The target was bacterial DNA polymerase III subunit alpha, possibly a single domain of it.

Target sequence: MNNNLLRMVYFEQEDILHLTLSAEPEAGCVEISPHITAELNEQGELIGIEIMNARAFLRDVILETVQAKLLQLSRAPTA

Starting antibody Fv, numbered sequentially along each chain: VH: QVQLVQSGAEVKKPGASVKVSCKAFGYTFTDYFIHWVRQAPGQGLEWVGWIDPENGVTNYAQKFQGRVTMTRDTSISTAYMELSRLRSDDTAVYYCARPLGGRRDAGIWGQGTMVTVSS VL: DIQMTQSPSSVSASVGDRVTIACRASESISSHLNWYQQRPGKAPQLLIYAASNLASGVPSRFSGSGSGTDFTLTINSLQPEDFATYYCQQTLNSPYTFGGGTKLEIK

Predicted complex (target, then binder):
Amino acid sequence: MNNNLLRMVYFEQEDILHLTLSAEPEAGCVEISPHITAELNEQGELIGIEIMNARAFLRDVILETVQAKLLQLSRAPTA
Amino acid sequence: QVQLVQSGAEVKKPGASVKVSCKAFGYTFTDYFIHWVRQAPGQGLEWVGWIDPENGVTNYAQKFQGRVTMTRDTSISTAYMELSRLRSDDTAVYYCARPLGGRRDAGIWGQGTMVTVSS
Amino acid sequence: DIQMTQSPSSVSASVGDRVTIACRASESISSHLNWYQQRPGKAPQLLIYAASNLASGVPSRFSGSGSGTDFTLTINSLQPEDFATYYCQQTLNSPYTFGGGTKLEIK
Repeated sequence: MNNNLLRMVYFEQEDILHLTLSAEPEAGCVEISPHITAELNEQGELIGIEIMNARAFLRDVILETVQAKLLQLSRAPTA
Repeated sequence: QVQLVQSGAEVKKPGASVKVSCKAFGYTFTDYFIHWVRQAPGQGLEWVGWIDPENGVTNYAQKFQGRVTMTRDTSISTAYMELSRLRSDDTAVYYCARPLGGRRDAGIWGQGTMVTVSS
Repeated sequence: DIQMTQSPSSVSASVGDRVTIACRASESISSHLNWYQQRPGKAPQLLIYAASNLASGVPSRFSGSGSGTDFTLTINSLQPEDFATYYCQQTLNSPYTFGGGTKLEIK
């Protein structure tokens, strides 16, 4: 997976978040889910990501992450 | 007031080249692709290609490969489309367009540039 | 290339009518389908992106549906300003081909 984020742009009117991971030409794309499209180079490597309904996606991921962390903290040993 | 303003009408002879400009206003030019779409008189829309102004990467419809060149000058927020070896069936209005968001739609359109190719 | 077929090529309707316009892709494009309106002498305007999402400022009487290969634009309660030509466009893979257009005329 390419972890080198070159650019991230949020398009407020359409609620679209786009991540550019490489400046390479797009050769094709794959719909990962109804709202997430992976952009690929000739070798099939990930070079970009388009996320529609980005607010809902981010809200759900953030809430899930925070709730999971709170559970971890509440499981700390008691003296 | 996001807008795209294109250069004026052109009349060309077969075999010549034309270069149409598209100047962007009111937004960060390098954040959005610029698409080029043409429309022959009385006909439908035809996608020509796109350019990413950030890095100059382009993608052309195969029909135009070898005859079209898309460039940009980020210092003046302007995209260009050059079409060479013109034929009479290249007569059309040429539009530049920018997505509203993402990279795939054409939400903001220039006013169009009429290119007439006649002998 | 992905071919986009619109039907009908023209339709005649009255103010207040409900009109549907169909668009079919030659292969699955998932939901990567846009709809545009073009009034005579004007540049096109985006109506719907990603098959069913209304562009900002577009009246709610416009709606889009479909996925895969079959898509529909619906105009409920037609208004005088809706008499125009409508185009679909696939945006899954280059070239981002348009349909042939549907001209909506006043009856």

All structures and binding effects described here were computed, not measured.

The first mutant, heavy Asp31Trp + light Tyr49His, reduced predicted binding relative to the starting design, which remained the template. Heavy Asp31 in CDR-H1 had grazed target Arg7, Val9 and Phe11, and light Tyr49 in the framework had grazed target Glu14. The mutant could not be placed reliably on the target, so its contacts offered no explanation.

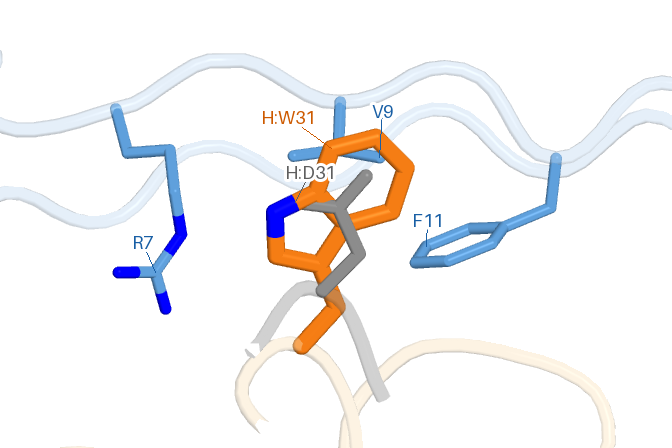
Heavy Asp31Trp beside target Arg7, Val9 and Phe11, with the old side chain in gray, the new one in orange and target residues in blue. In every panel, a dashed line is a polar contact in that particular model; the description keeps to bonds found in a majority of the models.

With heavy Tyr32Arg + light His32Phe, the antibody was predicted to bind far more tightly. In CDR-H1, arginine kept the tyrosine's packing against target Phe11 and added a salt bridge to target Glu14. In CDR-L1, phenylalanine gave up a hydrogen bond to target Thr37 but extended the packing from that residue to target Cys29, Val30 and Glu31. Charge pairing and broader nonpolar contact may both have helped, and this mutant became the template.

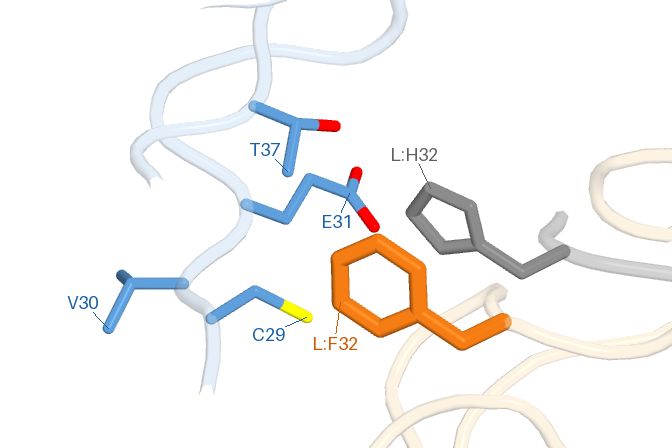
Light His32Phe with target Cys29, Val30, Glu31 and Thr37.

The heavy Gly101Val + light Leu92Asp mutant was expected to show much weaker binding than the template. Heavy Gly101 in CDR-H3 had made marginal contact with target Phe11, Glu14, Ile16 and Glu50, while light Leu92 in CDR-L3 had rested on target Cys29. No dependable pose emerged, leaving crowding by valine and loss of the leucine's nonpolar contact as conjectures.

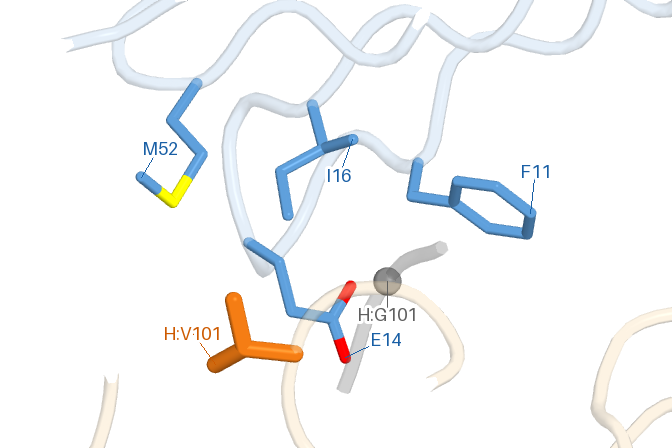
Heavy Gly101Val near target Phe11, Glu14, Ile16 and Met52.

Making heavy Leu100Ile + heavy Arg104Gln in CDR-H3 was predicted to compromise binding. Isoleucine retained the leucine's contact with target Glu14 and also reached target Ile16. Glutamine replaced the arginine's salt bridge to target Glu26 with a hydrogen bond and no longer lay against target Cys29. Heavy Arg103 also lost its hold on target His18. Removing a positive charge from an acidic patch was a plausible cause, although neither replacement was tested alone.

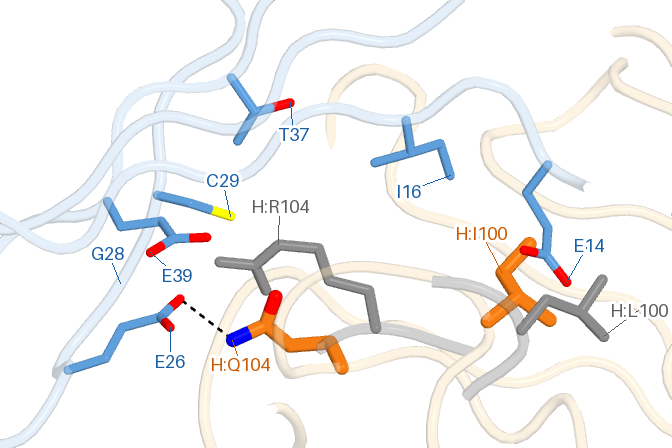
Heavy Leu100Ile + heavy Arg104Gln with target residues including Glu14, Ile16, Glu26 and Cys29.

Set against the template, heavy Arg32Tyr + heavy Gly102Trp bound more weakly in the model. The restored tyrosine still met target Phe11 but could not form the salt bridge to target Glu14. In CDR-H3, tryptophan packed against and hydrogen-bonded to target Glu50, which glycine had only brushed. Elsewhere, hydrogen bonds to target Glu26 and Glu31 disappeared, and the new contacts apparently did not offset the losses.

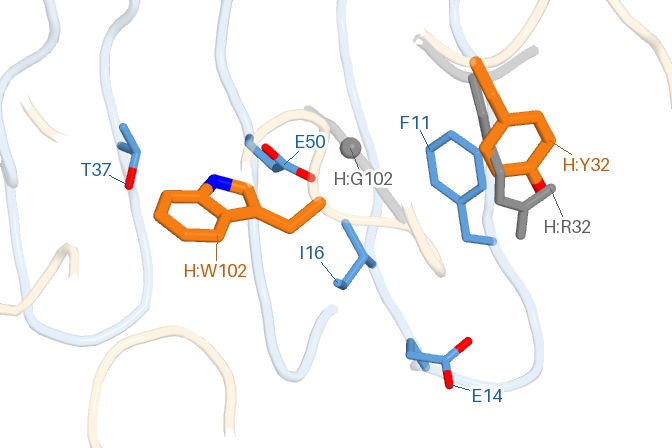
Heavy Arg32Tyr + heavy Gly102Trp with target Phe11, Glu14, Ile16, Thr37 and Glu50.

The effect of heavy Gly102Asp + light Asn53Asp was a large reduction in predicted binding. Both original residues had made only faint contacts, the glycine with target Phe11, Ile16 and Glu50, and the CDR-L2 asparagine with target Met52. The mutant's position on the target was uncertain, so repulsion between heavy Asp102 and target Glu50 could only be suspected.

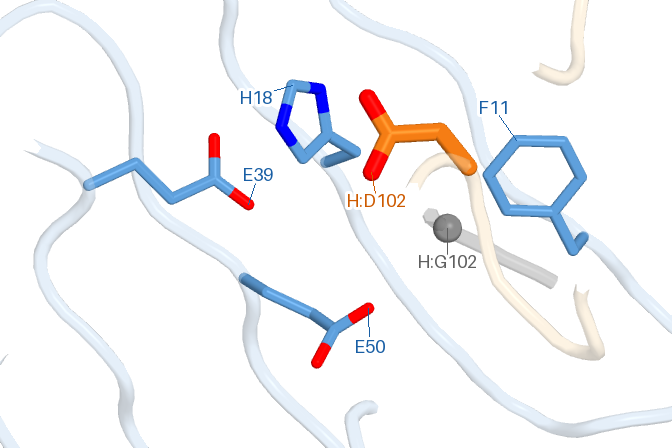
Heavy Gly102Asp near target Phe11, His18, Glu39 and Glu50.

With light Ser31Arg + light Asn93Lys, the modelled antibody bound more tightly. In CDR-L1, the serine's backbone hydrogen bond to target Glu31 gave way to packing of arginine against the same residue. In CDR-L3, lysine merely skimmed target Ala27 and Gly28, as asparagine had. Added positive charge may have suited this acidic surface, though the two contributions were not separated. Both replacements entered the template.

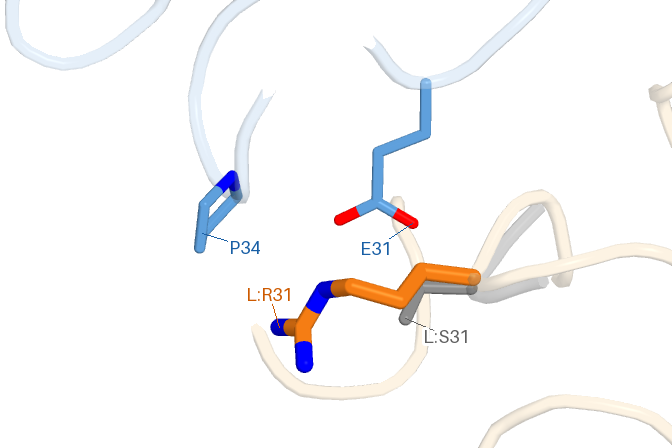
Light Ser31Arg with target Glu31 and Pro34.

The heavy Asn59Arg + heavy Gly101Tyr mutant was expected to bind far more weakly than the new template. In CDR-H2, arginine kept the asparagine's hydrogen bond to the target Glu26 backbone, packed against target Glu26 and Ala27, and formed a salt bridge with target Glu42. Tyrosine pressed against target Glu14 and Ile16, which glycine had scarcely reached. However, contacts with target Arg7, Val9 and Met52 were lost elsewhere, suggesting that the added bulk disturbed the wider fit.

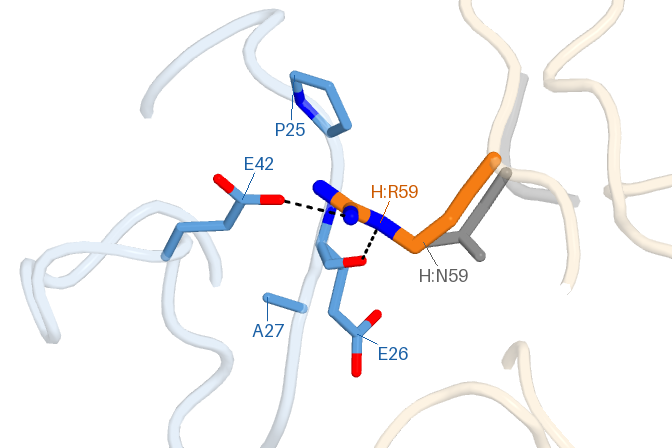
Heavy Asn59Arg with target Pro25, Glu26, Ala27 and Glu42.

Making heavy Gly102Ala alone was predicted to improve binding. Whereas glycine had sat loosely near target Phe11, Ile16 and Glu50, alanine packed against target Phe11 and His18, its methyl group probably filling a small gap. Neighboring heavy Arg103 lost its packing on target His18 and its hydrogen bond to target Thr20, but gained a salt bridge to target Glu26 and no longer lay close to the like charge of target Arg7. The alanine was carried forward.

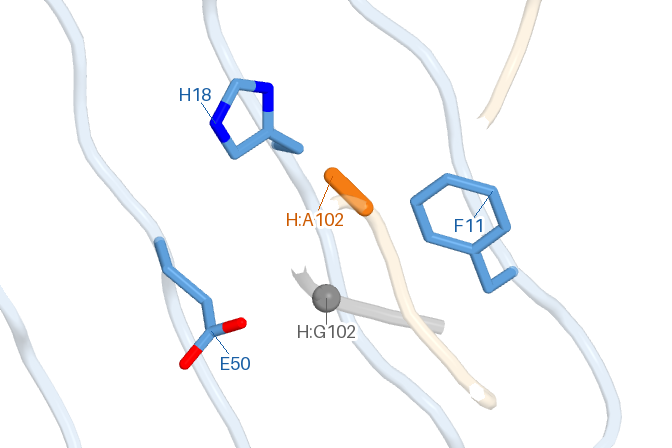
Heavy Gly102Ala with target Phe11, His18 and Glu50.

Compared with this template, light Arg31Ser + light Phe32His was the weaker predicted binder. In the template's model, light Arg31 now packed against target Glu31 and Pro34, formed a salt bridge with the former, and hydrogen-bonded to the latter's backbone and to target Thr37. Serine offered only a backbone hydrogen bond to target Glu31. Histidine retained just target Cys29 from the patch covered by phenylalanine. The thinner CDR-L1 contact probably accounted for the decline.

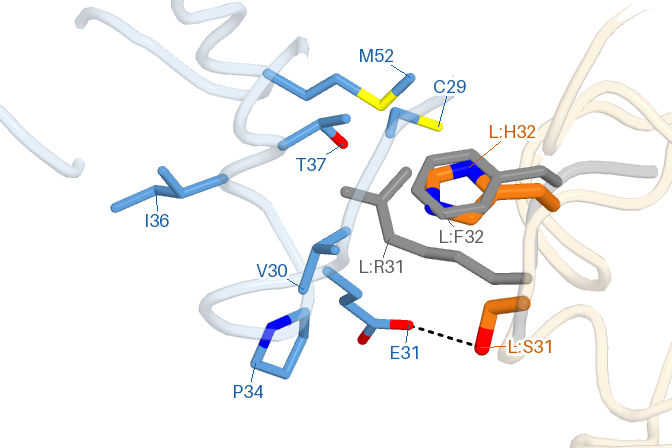
Light Arg31Ser + light Phe32His with target residues including Cys29, Val30, Glu31, Pro34 and Thr37.

Heavy Thr58Tyr + heavy Gly101Ile sharply reduced computed binding. The CDR-H2 threonine had made no lasting contact, and tyrosine only brushed target Pro25. Isoleucine packed against target Glu14 and Ile16, where glycine had made little contact, and heavy Arg104 gained salt bridges. However, heavy Ala102 lost target His18 and heavy Asp31 lost target Val9. As in the earlier mutants at heavy position 101, a side chain there may have altered how the loop was seated.

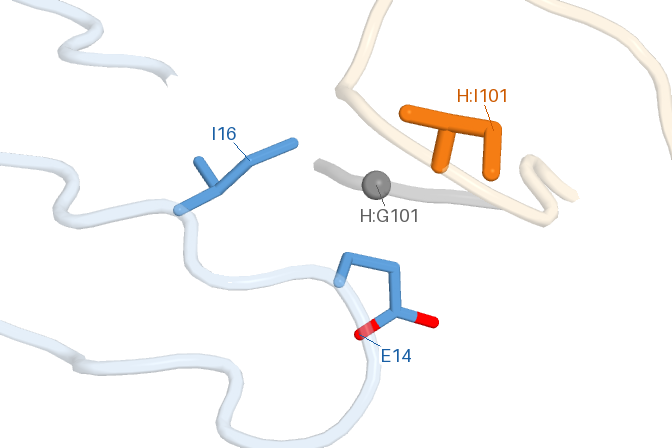
Heavy Gly101Ile with target Glu14 and Ile16, the old antibody superimposed on the new pose.

With heavy Arg103Glu, the antibody was predicted to bind less tightly. This CDR-H3 arginine had hydrogen-bonded to target His18 and formed salt bridges with target Glu26 and Glu39. Glutamate lost these interactions and placed a negative charge beside the same carboxylates. Because the replacement was made alone, it gave the most direct indication that this patch preferred a positive partner to a negative one.

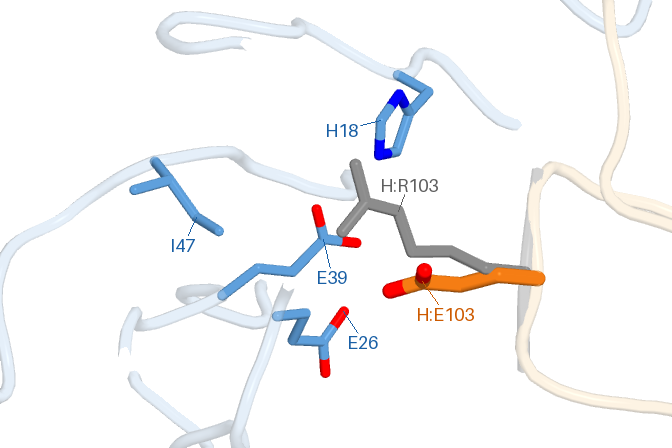
Heavy Arg103Glu with target His18, Glu26, Glu39 and Ile47.

The heavy Trp50Phe + heavy Ala102Gly mutant was expected to show weaker binding than the template. The CDR-H2 tryptophan had covered target Pro25 and Glu26, whereas the smaller phenylalanine reached only the latter. Glycine gave up the alanine's packing against target Phe11 and His18. The result agreed with the earlier benefit of alanine, leaving the separate cost of the smaller ring unresolved.

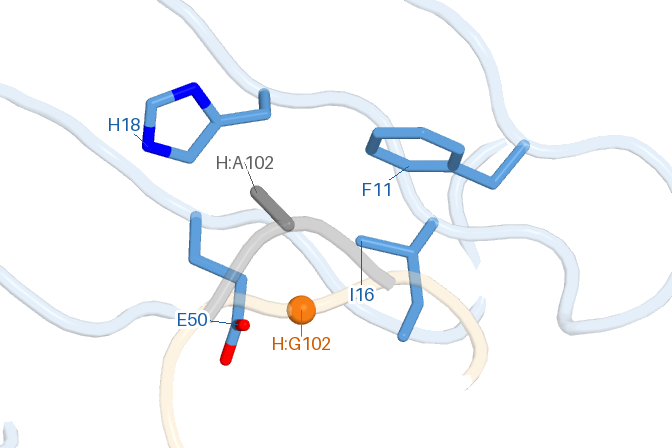
Heavy Ala102Gly with target Phe11, Ile16, His18 and Glu50.

Making light Ser56Thr left predicted binding essentially untouched. The CDR-L2 serine had no persistent contact with the target, and threonine only just reached target Gln13. A conservative replacement at the rim of the interface presumably had little to gain or lose, and the template kept its serine.

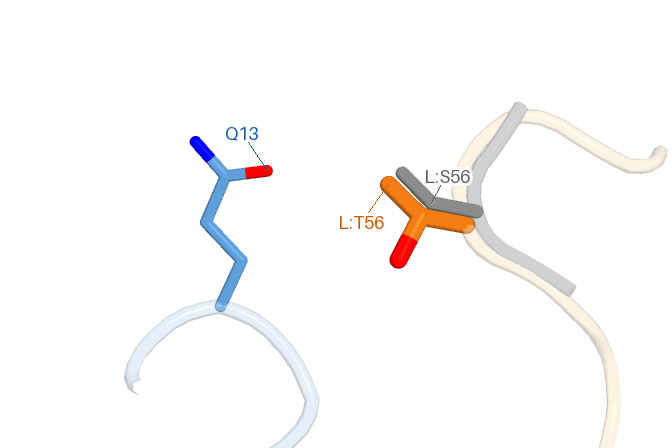
Light Ser56Thr beside target Gln13.

Set against the template, heavy Ala102Gly + light Arg31Asn bound far more weakly in the model. Glycine again forfeited packing against target Phe11 and His18. Asparagine still lay against target Glu31 and hydrogen-bonded to it and to the target Pro34 backbone. It lacked, however, the arginine's salt bridge, its packing on target Pro34 and its hydrogen bond to target Thr37. Weakening two separate parts of the interface at once may explain the size of the drop.

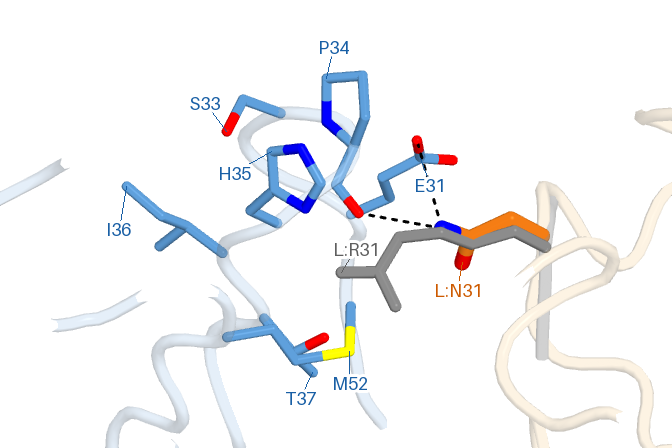
Light Arg31Asn with target residues including Glu31, Pro34 and Thr37.

The best design overall carried heavy Tyr32Arg + heavy Gly102Ala + light Ser31Arg + light His32Phe + light Asn93Lys. It was predicted to bind far better than the starting antibody, and its interface was modelled with confidence.

Final sequence: VH: QVQLVQSGAEVKKPGASVKVSCKAFGYTFTDRFIHWVRQAPGQGLEWVGWIDPENGVTNYAQKFQGRVTMTRDTSISTAYMELSRLRSDDTAVYYCARPLGARRDAGIWGQGTMVTVSS VL: DIQMTQSPSSVSASVGDRVTIACRASESISRFLNWYQQRPGKAPQLLIYAASNLASGVPSRFSGSGSGTDFTLTINSLQPEDFATYYCQQTLKSPYTFGGGTKLEIK

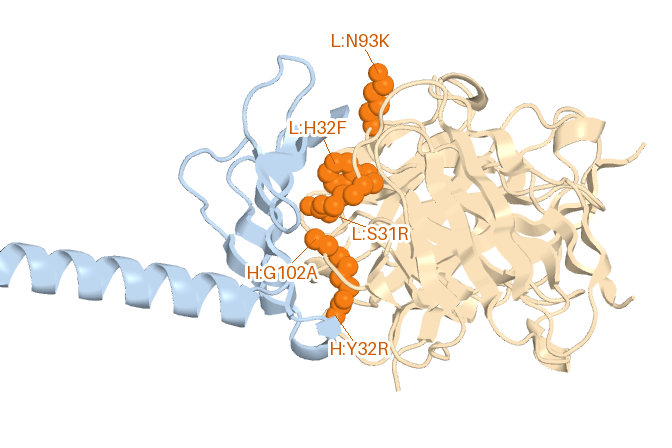
The final complex, with the target in pale blue, the antibody in pale orange and the side chains that differ from the start as orange spheres.

Taken together, the predictions favored long, positively charged side chains facing the target's glutamates. Heavy Arg103 paired with target Glu26 and Glu39, heavy Arg104 with target Glu26, and light Arg31 with target Glu31. Heavy Arg32 rested on target Phe11, although its salt bridge to target Glu14 was absent from the final model. An acidic residue found a place opposite a basic one, with heavy Asp31 pairing with target Arg7.

The favored designs also matched nonpolar side chains to the available space. Light Phe32 covered target Cys29, Val30, Glu31 and Thr37, light Leu92 met target Cys29, and heavy Trp50 spanned target Pro25 and Glu26. At heavy position 102, a small alanine against target Phe11 and His18 gave the only improvement traced to a single replacement.

The predictions disfavored new acidic residues near the target's glutamates, removal of the interface arginines, and bulky side chains at heavy positions 101 and 102. Every mutant that replaced heavy Gly101 fared far worse, although each also carried a second replacement. Extra local contacts did not raise predicted binding when they came with losses of established packing across the wider interface.